# Shaping an antibody against a spore coat protein U domain

The starting design is an antibody Fv that sits across a loop and nearby strands of its target, a Spore coat protein U domain-containing protein. All structures and effects here are computed predictions, plausible but untested by experiment.

Target: MNREIPCGNVRTIVPTALLLLGLMVSSSAQAEPVISTKITSHALGAFAVLVVGNGLRTCVSLIYNKPVLGPDLKLNTPNDYQLYAMSTVNCQPGTSMAGLYGTLGFQGSNSGTLDISVSNSGFSYRAHR

Starting design: VH: QVQLVQSGAEVKKPGSSVKVSCKASGYTFSNYYIHWVRQAPGQGLEWMGIIQAKYGQTYYNQRFKGRVTITADESTSTAYMELSSLRSEDTAVYYCARESLRQPPADYWGQGTLVTVSS VL: DIVMTQTPLSLSVTPGQPASISCRSSQSLLYSDGDNYLHWYLQKPGQSPQLLIYKASNRFSGVPDRFSGSGSGTDFTLKISRVEAEDVGVYYCMQDYLVPFTFGQGTKLEIK

Here is the predicted structure of the unmutated complex.
């Protein structure tokens, strides 16, 4: 059963998760607990999501009404991530869509997938295994 | 009714390029994605990429990213797929297929275009 | 890439008998919207592929009701309740859950 995270200032993801530490490091010196993301657009003019926070700045190009792979997000970070719907596929500067942004933070979760949806009314989030 | 009519068969030499056209009719072209999918002789289907017809937004299978370019011309309701640096293993039938922005998958396909790459 | 594995790769069926084709994905195709991003296509000899079933279980317009799809997550099945001569061809499962979109190897159905 997936637990839905309310849109906007999300602070808590509450599926009970078994702590699993998979340590596969290719170029980075450290492995950290993360949550995988998938992003779906239901907003026809939103061609990408820019994800910013905690050392990350990643543009995720979208396909309307289909999930795409987003970046892994670190858990237990000091600051929230910011998500911006973009009117360009490559997140060109100045192409953020007015009023269409999300804020996302994590506490207590260390595994699984976060489904992120962007619509004309904003971002919504749903965590699941 | 809905039709996707592709350009005719082509014979190409290794190292050259091919550009296949896919002309749409019977629906509002700009409201749909166009997929490109290929099928080598006797083989299965291989997805190459997708374009949103109105805005030119594209996504490619990484195995083709350096060699494939997908474009669309809204004024002629025509999508194009160009494959460069052709090799013998690119010999295949190339299909276009449309997908509604509101429907899950490619629902109508072109007749296919045979591209033969030989020396 | 998501790997789609079909079984069997070939089957011979007497007209009027049922057929069943399995498709397994290397990761779950079930999204939080409740949909499985798994589709079935038929390619008849000499023809382009045609959509049969979308999102695991929905018949596309004009597809006979002897075709049905089932399954969720990683395991999916296409069933033909009574095979007819026009059902010959190669059946493909396909995922559009993640780019690149991928097809199974195909299952060739022949009439015996």
């Amino acid at each position: 059963m997936n637990r839905e995270i309310p849109c906007g200032n999300v602070r808590t993801i509450v599926p009970t998760a078994l702590l699993l530490l998979g340590l596969m490091v290719s170029s980075s010196a450290q492995a950290e607990p993360v949550i995988s993301t998938k992003i779906t657009s239901h907003a026809l003019g939103a061609f990408a999501v820019l994800v910013v926070g905690n050392g990350l700045r990643t543009c995720v190009s979208l396909i309307y009404n289909k999930p795409v792979l987003g970046p892994d997000l670190k858990l237990n970070t000091p600051n929230d991530y910011q998500l911006y719907a973009m009117s360009t596929v490559n997140c060109q500067p100045g192409t953020s869509m007015a009023g269409l942004y999300g804020t996302l933070g994590f506490q207590g979760s260390n595994s699984g997938t976060l489904d992120i949806s962007v619509s004309n009314s904003g971002f919504s989030y749903r965590a699941h295994r | 009714q809905v039709q996707l009519v592709q350009s005719g068969a082509e014979v190409k030499k290794p190292g050259s390029s091919v550009k296949v056209s896919c002309k749409a009719s019977g629906y509002t072209f700009s409201n749909y994605y166009i997929h490109w999918v290929r099928q080598a002789p006797g083989q299965g289907l291989e997805w190459m990429g997708i374009i949103q017809a109105k805005y030119g937004q594209t996504y490619y299978n990484q195995r083709f990213k350096g060699r494939v370019t997908i474009t669309a011309d809204e004024s002629t309701s025509t999508a194009y797929m160009e494959l460069s640096s052709l090799r013998s293993e690119d010999t295949a039938v190339y299909y276009c297929a449309r997908e509604s922005l509101r429907q899950p998958p490619a629902d109508y396909w072109g007749q296919g275009t045979l591209v033969t790459v030989s020396s | 890439d998501i790997v789609m594995t079909q079984t069997p790769l070939s089957l011979s069926v007497t007209p009027g008998q049922p057929a069943s084709i399995s498709c397994r994905s290397s990761q779950s195709l079930l999204y939080s919207d409740g949909d499985n991003y798994l589709h079935w296509y038929l390619q008849k000899p000499g023809q382009s592929p045609q959509l049969l079933i979308y999102k695991a279980s929905n018949r596309f317009s004009g597809v006979p009701d002897r075709f049905s799809g089932s399954g969720s997550g990683t395991d999916f099945t296409l069933k033909i309740s009574r095979v007819e001569a026009e059902d010959v061809g190669v059946y493909y499962c396909m995922q559009d859950y993640l780019v690149p979109f991928t097809f199974g190897q195909g299952t060739k159905l022949e009439i015996k």

Numbering is sequential along each chain. Binder residues carry VH or VL, and the rest belong to the target.

At the center, target Lys66 forms salt bridges with VH Glu99 and VL Asp96, while Ile63 lies against VH Tyr33 and VH Tyr59. On the flanks, VH reaches Leu44 and Phe47, and VL reaches Lys38, Thr40 and Asp115. Each step changes the template, meaning the best design so far.

## The CDR3 loops and their neighbors

Problem: What does VL Leu98→Met do in CDR-L3?

Solution: It is expected to hurt. The leucine rests against target Lys38 and Leu69, and with methionine the complex cannot be placed reliably. A branched side chain may suit this spot better than a flexible one.

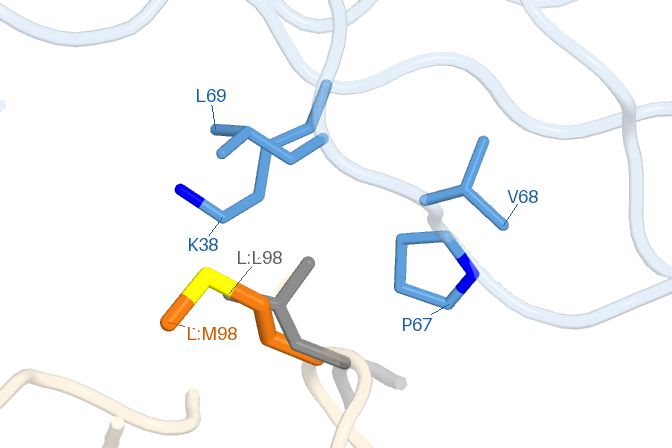
VL Leu98→Met, with the old side chain gray, the new one orange, and target Lys38, Pro67, Val68 and Leu69 blue. Dashes in these pictures mark polar contacts in a single prediction; the description keeps to bonds found in a majority of the models.

Problem: How does VH Pro105→Gly fare in CDR-H3?

Solution: It scores above the template and is carried forward. Neither residue keeps a steady hold on the target, so contacts do not explain the gain. Glycine may let the loop settle differently.

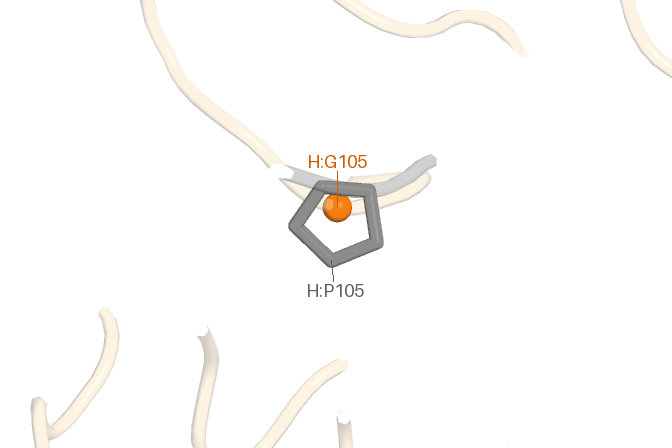
VH Pro105→Gly, with no target residue near enough to draw.

Problem: What about VH Leu101→Val + VL Tyr31→Asp, in CDR-H3 and CDR-L1?

Solution: Predicted binding is weaker. In the template, the leucine grazes Tyr64 and Asn65, while the tyrosine hydrogen-bonds to Thr40 and leans on Pro67 and Asp115. The variant's placement is uncertain, and this step cannot separate the swaps.

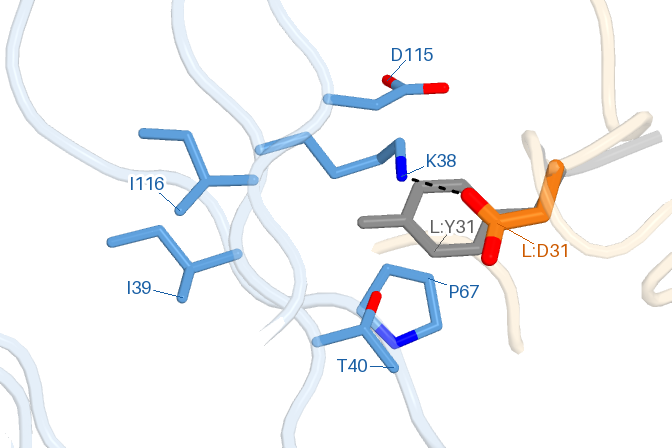
VL Tyr31→Asp beside target Lys38, Thr40, Pro67 and Asp115.

## Around target Ile63 and Pro67

Problem: What follows from VH Tyr59→Leu in CDR-H2?

Solution: The design scores far below the template. Tyrosine covers Ser61 and Ile63 and hydrogen-bonds to the Ser61 backbone. Leucine yields no dependable pose, perhaps because it lacks the ring's reach and its hydroxyl.

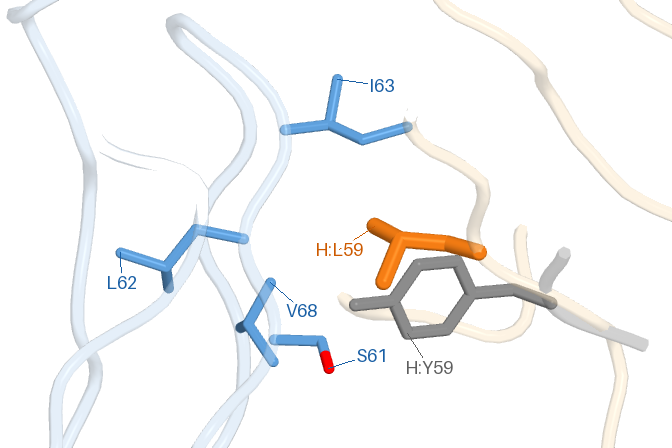
VH Tyr59→Leu beside target Ser61, Leu62, Ile63 and Val68.

Problem: What does VL Tyr31→Asp do alone?

Solution: It scores about level, so the template keeps tyrosine. Aspartate trades the ring's contacts for a salt bridge to Lys38, possibly offset by repulsion from Asp115. VH also gains contacts with Leu62, Tyr64 and Asn65. The earlier pair's loss therefore seems to come from VH Leu101→Val or from the combination.

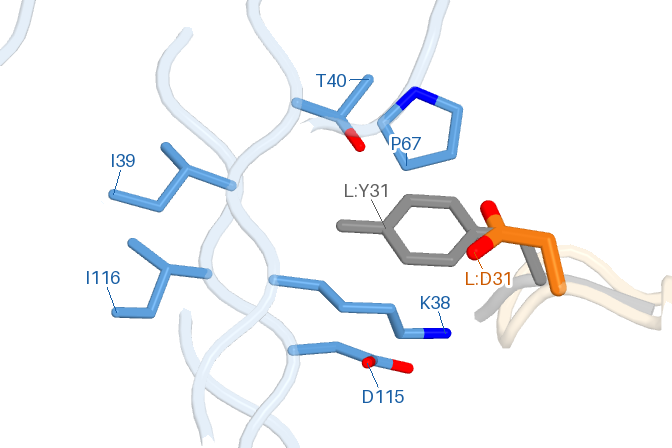
VL Tyr31→Asp among target Lys38, Thr40, Pro67 and Asp115.

Problem: How does CDR-L1 respond to VL Tyr37→Lys?

Solution: Predicted binding is essentially unchanged, and the swap is left behind. Tyrosine hydrogen-bonds to the Asn65 backbone and rests on Pro67, whereas lysine only brushes both. A new hydrogen bond from VH Arg102 to Tyr64 may compensate.

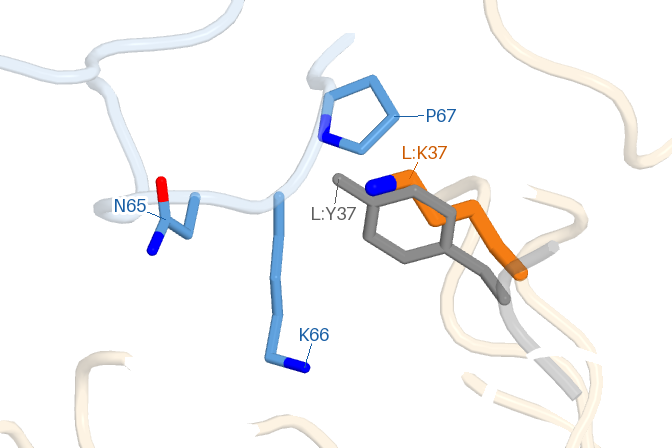
VL Tyr37→Lys near target Asn65, Lys66 and Pro67.

Problem: And VH Tyr33→Lys, in CDR-H1?

Solution: This is expected to hurt badly. The tyrosine lies on Ile63 and hydrogen-bonds to the Tyr64 backbone; the variant has no trustworthy pose. Losing the ring and bringing positive charge near Lys66 could both contribute.

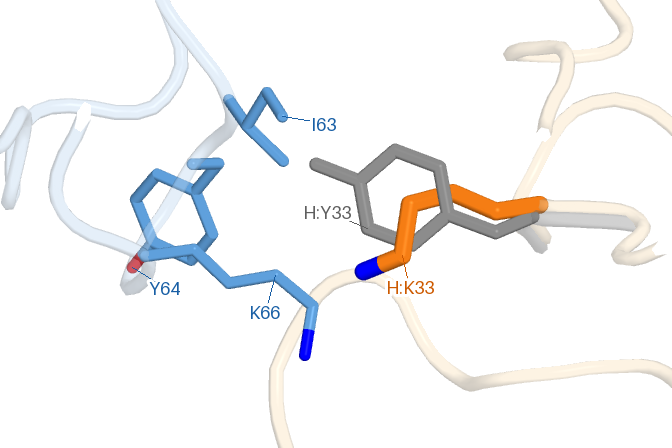
VH Tyr33→Lys, laid onto the earlier design's pose, with target Ile63, Tyr64 and Lys66.

Problem: What happens with VL Val99→Pro in CDR-L3?

Solution: Predicted binding is stronger, and this becomes the template. Valine scarcely reaches Ile63, but proline nestles against both Ile63 and Val68. Its rigid ring may hold the loop against this nonpolar patch.

The pose shifts too: VH Tyr33 now packs against Tyr64, VH Ile50 against Ile63 and VH Tyr55 against Leu44. In exchange, VH Tyr59 loses its hydrogen bond to Ser61, and VL Tyr31 its packing with Thr40 and Asp115.

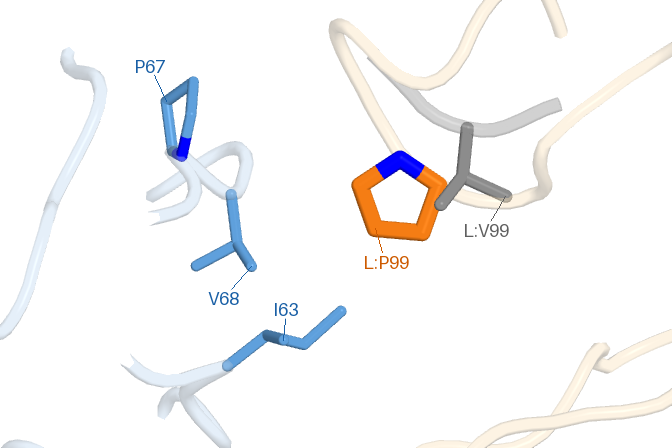
VL Val99→Pro beside target Ile63, Pro67 and Val68.

## CDR-H2 and the surrounding loops

Problem: Where does VH Tyr59→Asp leave the design?

Solution: It scores far below the template. The ring now spans Ser61, Ile63 and Val68, and no clear binding mode emerges with aspartate. A short, charged group probably suits this largely nonpolar surface poorly.

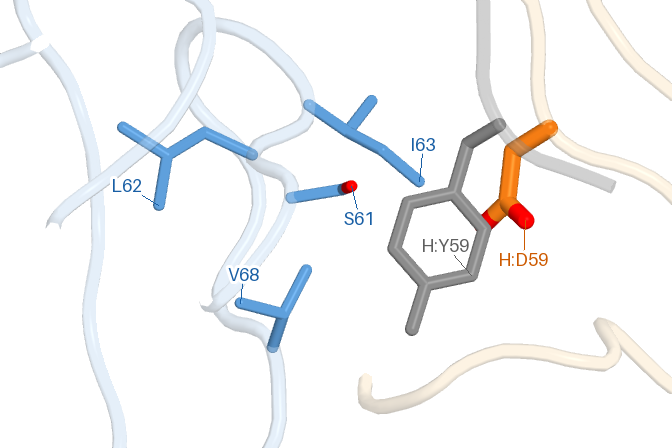
VH Tyr59→Asp near target Ser61, Leu62, Ile63 and Val68.

Problem: What comes of VH Gln57→Phe + VL Tyr31→Val, in CDR-H2 and CDR-L1?

Solution: Predicted binding is much weaker. Glutamine hydrogen-bonds to the backbones of Ala46 and Leu62, and tyrosine to Thr40. Neither new side chain can make such bonds, a plausible cause, but the pose is uncertain and neither swap can be singled out.

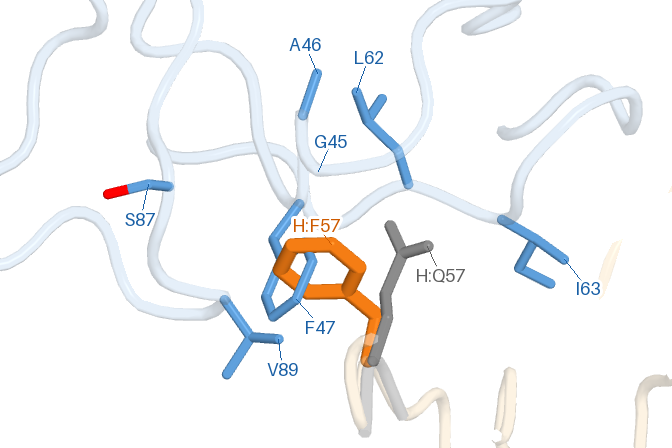
VH Gln57→Phe, laid onto the earlier design's pose, with target Ala46, Phe47, Leu62 and Val89.

Problem: How does VL Pro99→Leu compare?

Solution: It is expected to hurt greatly. Leucine keeps Ile63 but loses Val68, and the three VH contacts that arrived with proline disappear. Added packing by VH Gln57 and VL Tyr31 apparently cannot make up for that, suggesting that proline helps position the whole interface.

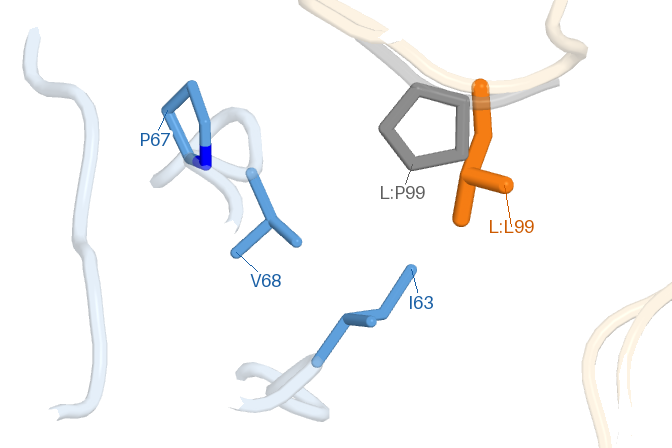
VL Pro99→Leu beside target Ile63, Pro67 and Val68.

Problem: What is the effect of VH Tyr33→Phe + VH Tyr55→Met, in CDR-H1 and CDR-H2?

Solution: The pair is expected to help, and both swaps join the template. Phenylalanine retains the packing against Ile63, Tyr64 and Lys66 while giving up the hydrogen bond to the Tyr64 backbone. Methionine covers Leu44 and Phe47, as tyrosine does. Less polar side chains may suit these surfaces, but no new contact explains the gain, and neither swap can claim it alone.

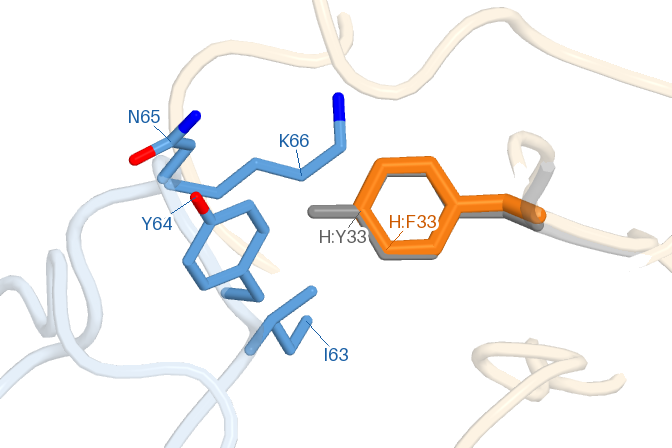
VH Tyr33→Phe beside target Ile63, Tyr64, Asn65 and Lys66.

Problem: What does VL Pro99→Leu do on this updated template?

Solution: Predicted binding is weaker here too. Leucine again misses Val68. VH Ile50 also parts from Ile63, VH Tyr59 from Val68 and VL Leu98 from Pro67. Those losses seem to outweigh new contacts with Val89, Leu62 and Thr40.

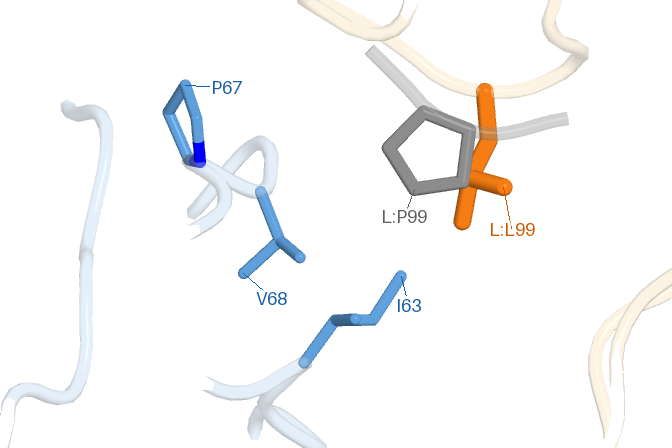
VL Pro99→Leu with target Ile63, Pro67 and Val68.

Problem: How does VH Tyr59→Val fare?

Solution: It scores far below the template. Valine reaches Ile63 but neither Ser61 nor Val68. Despite gains on the flanks, central contacts loosen, including VH Phe33 with Lys66 and VL Pro99 with Ile63. Together with leucine and aspartate, this suggests that the site needs a large ring, and that hydrophobicity alone is insufficient.

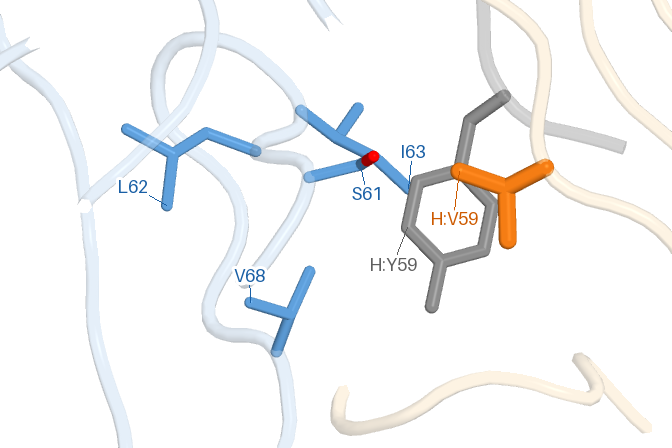
VH Tyr59→Val near target Ser61, Leu62, Ile63 and Val68.

Problem: What about VH Thr58→Met, next door in CDR-H2?

Solution: Predicted binding holds steady, and threonine stays. Methionine turns a glancing touch on Val89 into fuller packing, while VH Tyr59 loses Val68. The two changes may cancel.

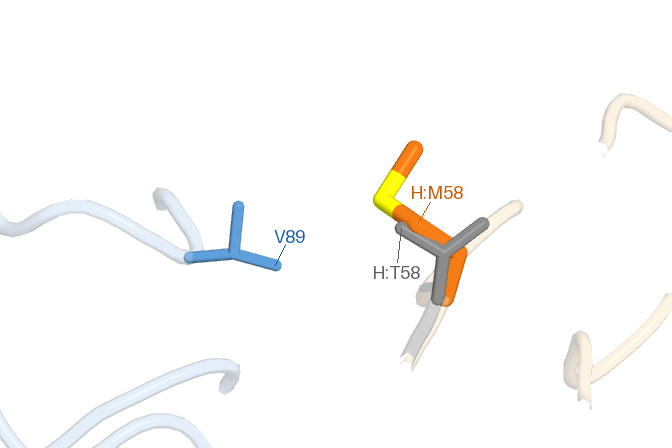
VH Thr58→Met beside target Val89.

Problem: What does VH Ile50→Val do in CDR-H2?

Solution: It scores about the same, so the template keeps isoleucine. The shorter valine only skims Ile63, and VH Tyr59 again loses Val68. Neither contact appears decisive.

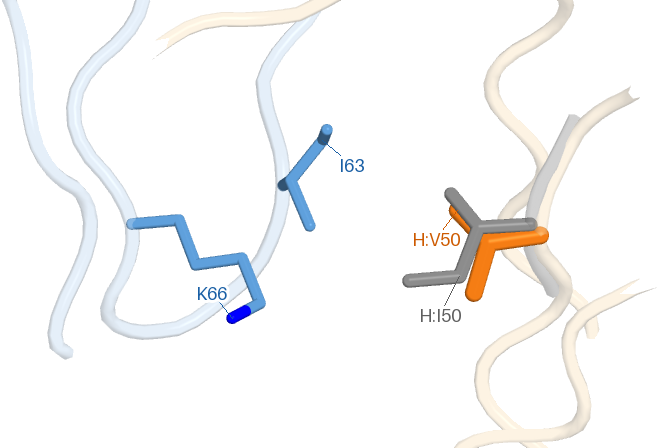
VH Ile50→Val near target Ile63 and Lys66.

## The whole interface

The best design carries VH Tyr33→Phe + VH Tyr55→Met + VH Pro105→Gly + VL Val99→Pro. It scores far above the start, and its interface is predicted with moderate confidence.

Final design: VH: QVQLVQSGAEVKKPGSSVKVSCKASGYTFSNYFIHWVRQAPGQGLEWMGIIQAKMGQTYYNQRFKGRVTITADESTSTAYMELSSLRSEDTAVYYCARESLRQPGADYWGQGTLVTVSS VL: DIVMTQTPLSLSVTPGQPASISCRSSQSLLYSDGDNYLHWYLQKPGQSPQLLIYKASNRFSGVPDRFSGSGSGTDFTLKISRVEAEDVGVYYCMQDYLPPFTFGQGTKLEIK

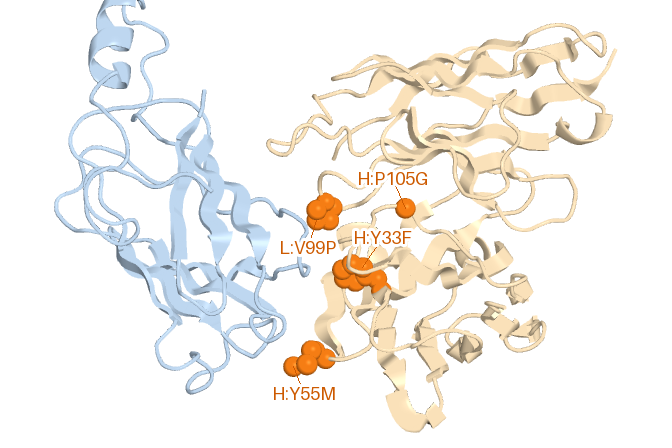
The final complex, with the target pale blue, the binder pale orange and side chains that differ from the start as orange spheres.

The predictions favor a binder that surrounds target Ile63 and its neighbors with rings: tyrosine at VH 59, an aromatic at VH 33 and proline at VL 99. They also favor VH Phe33 paired with VH Met55, leucine at VL 98, and glycine at VH 105, away from the contact surface. The best design keeps the backbone hydrogen bonds of VH Gln57 and the salt bridges from VH Glu99 and VL Asp96 to Lys66, though no step tests these alone.

There is some latitude at VL 31, VL 37, VH 50 and VH 58, where the single swaps tried make little difference. The predictions argue against smaller side chains at VH 59, lysine at VH 33, methionine at VL 98, leucine at VL 99, and making VH 57 and VL 31 nonpolar together.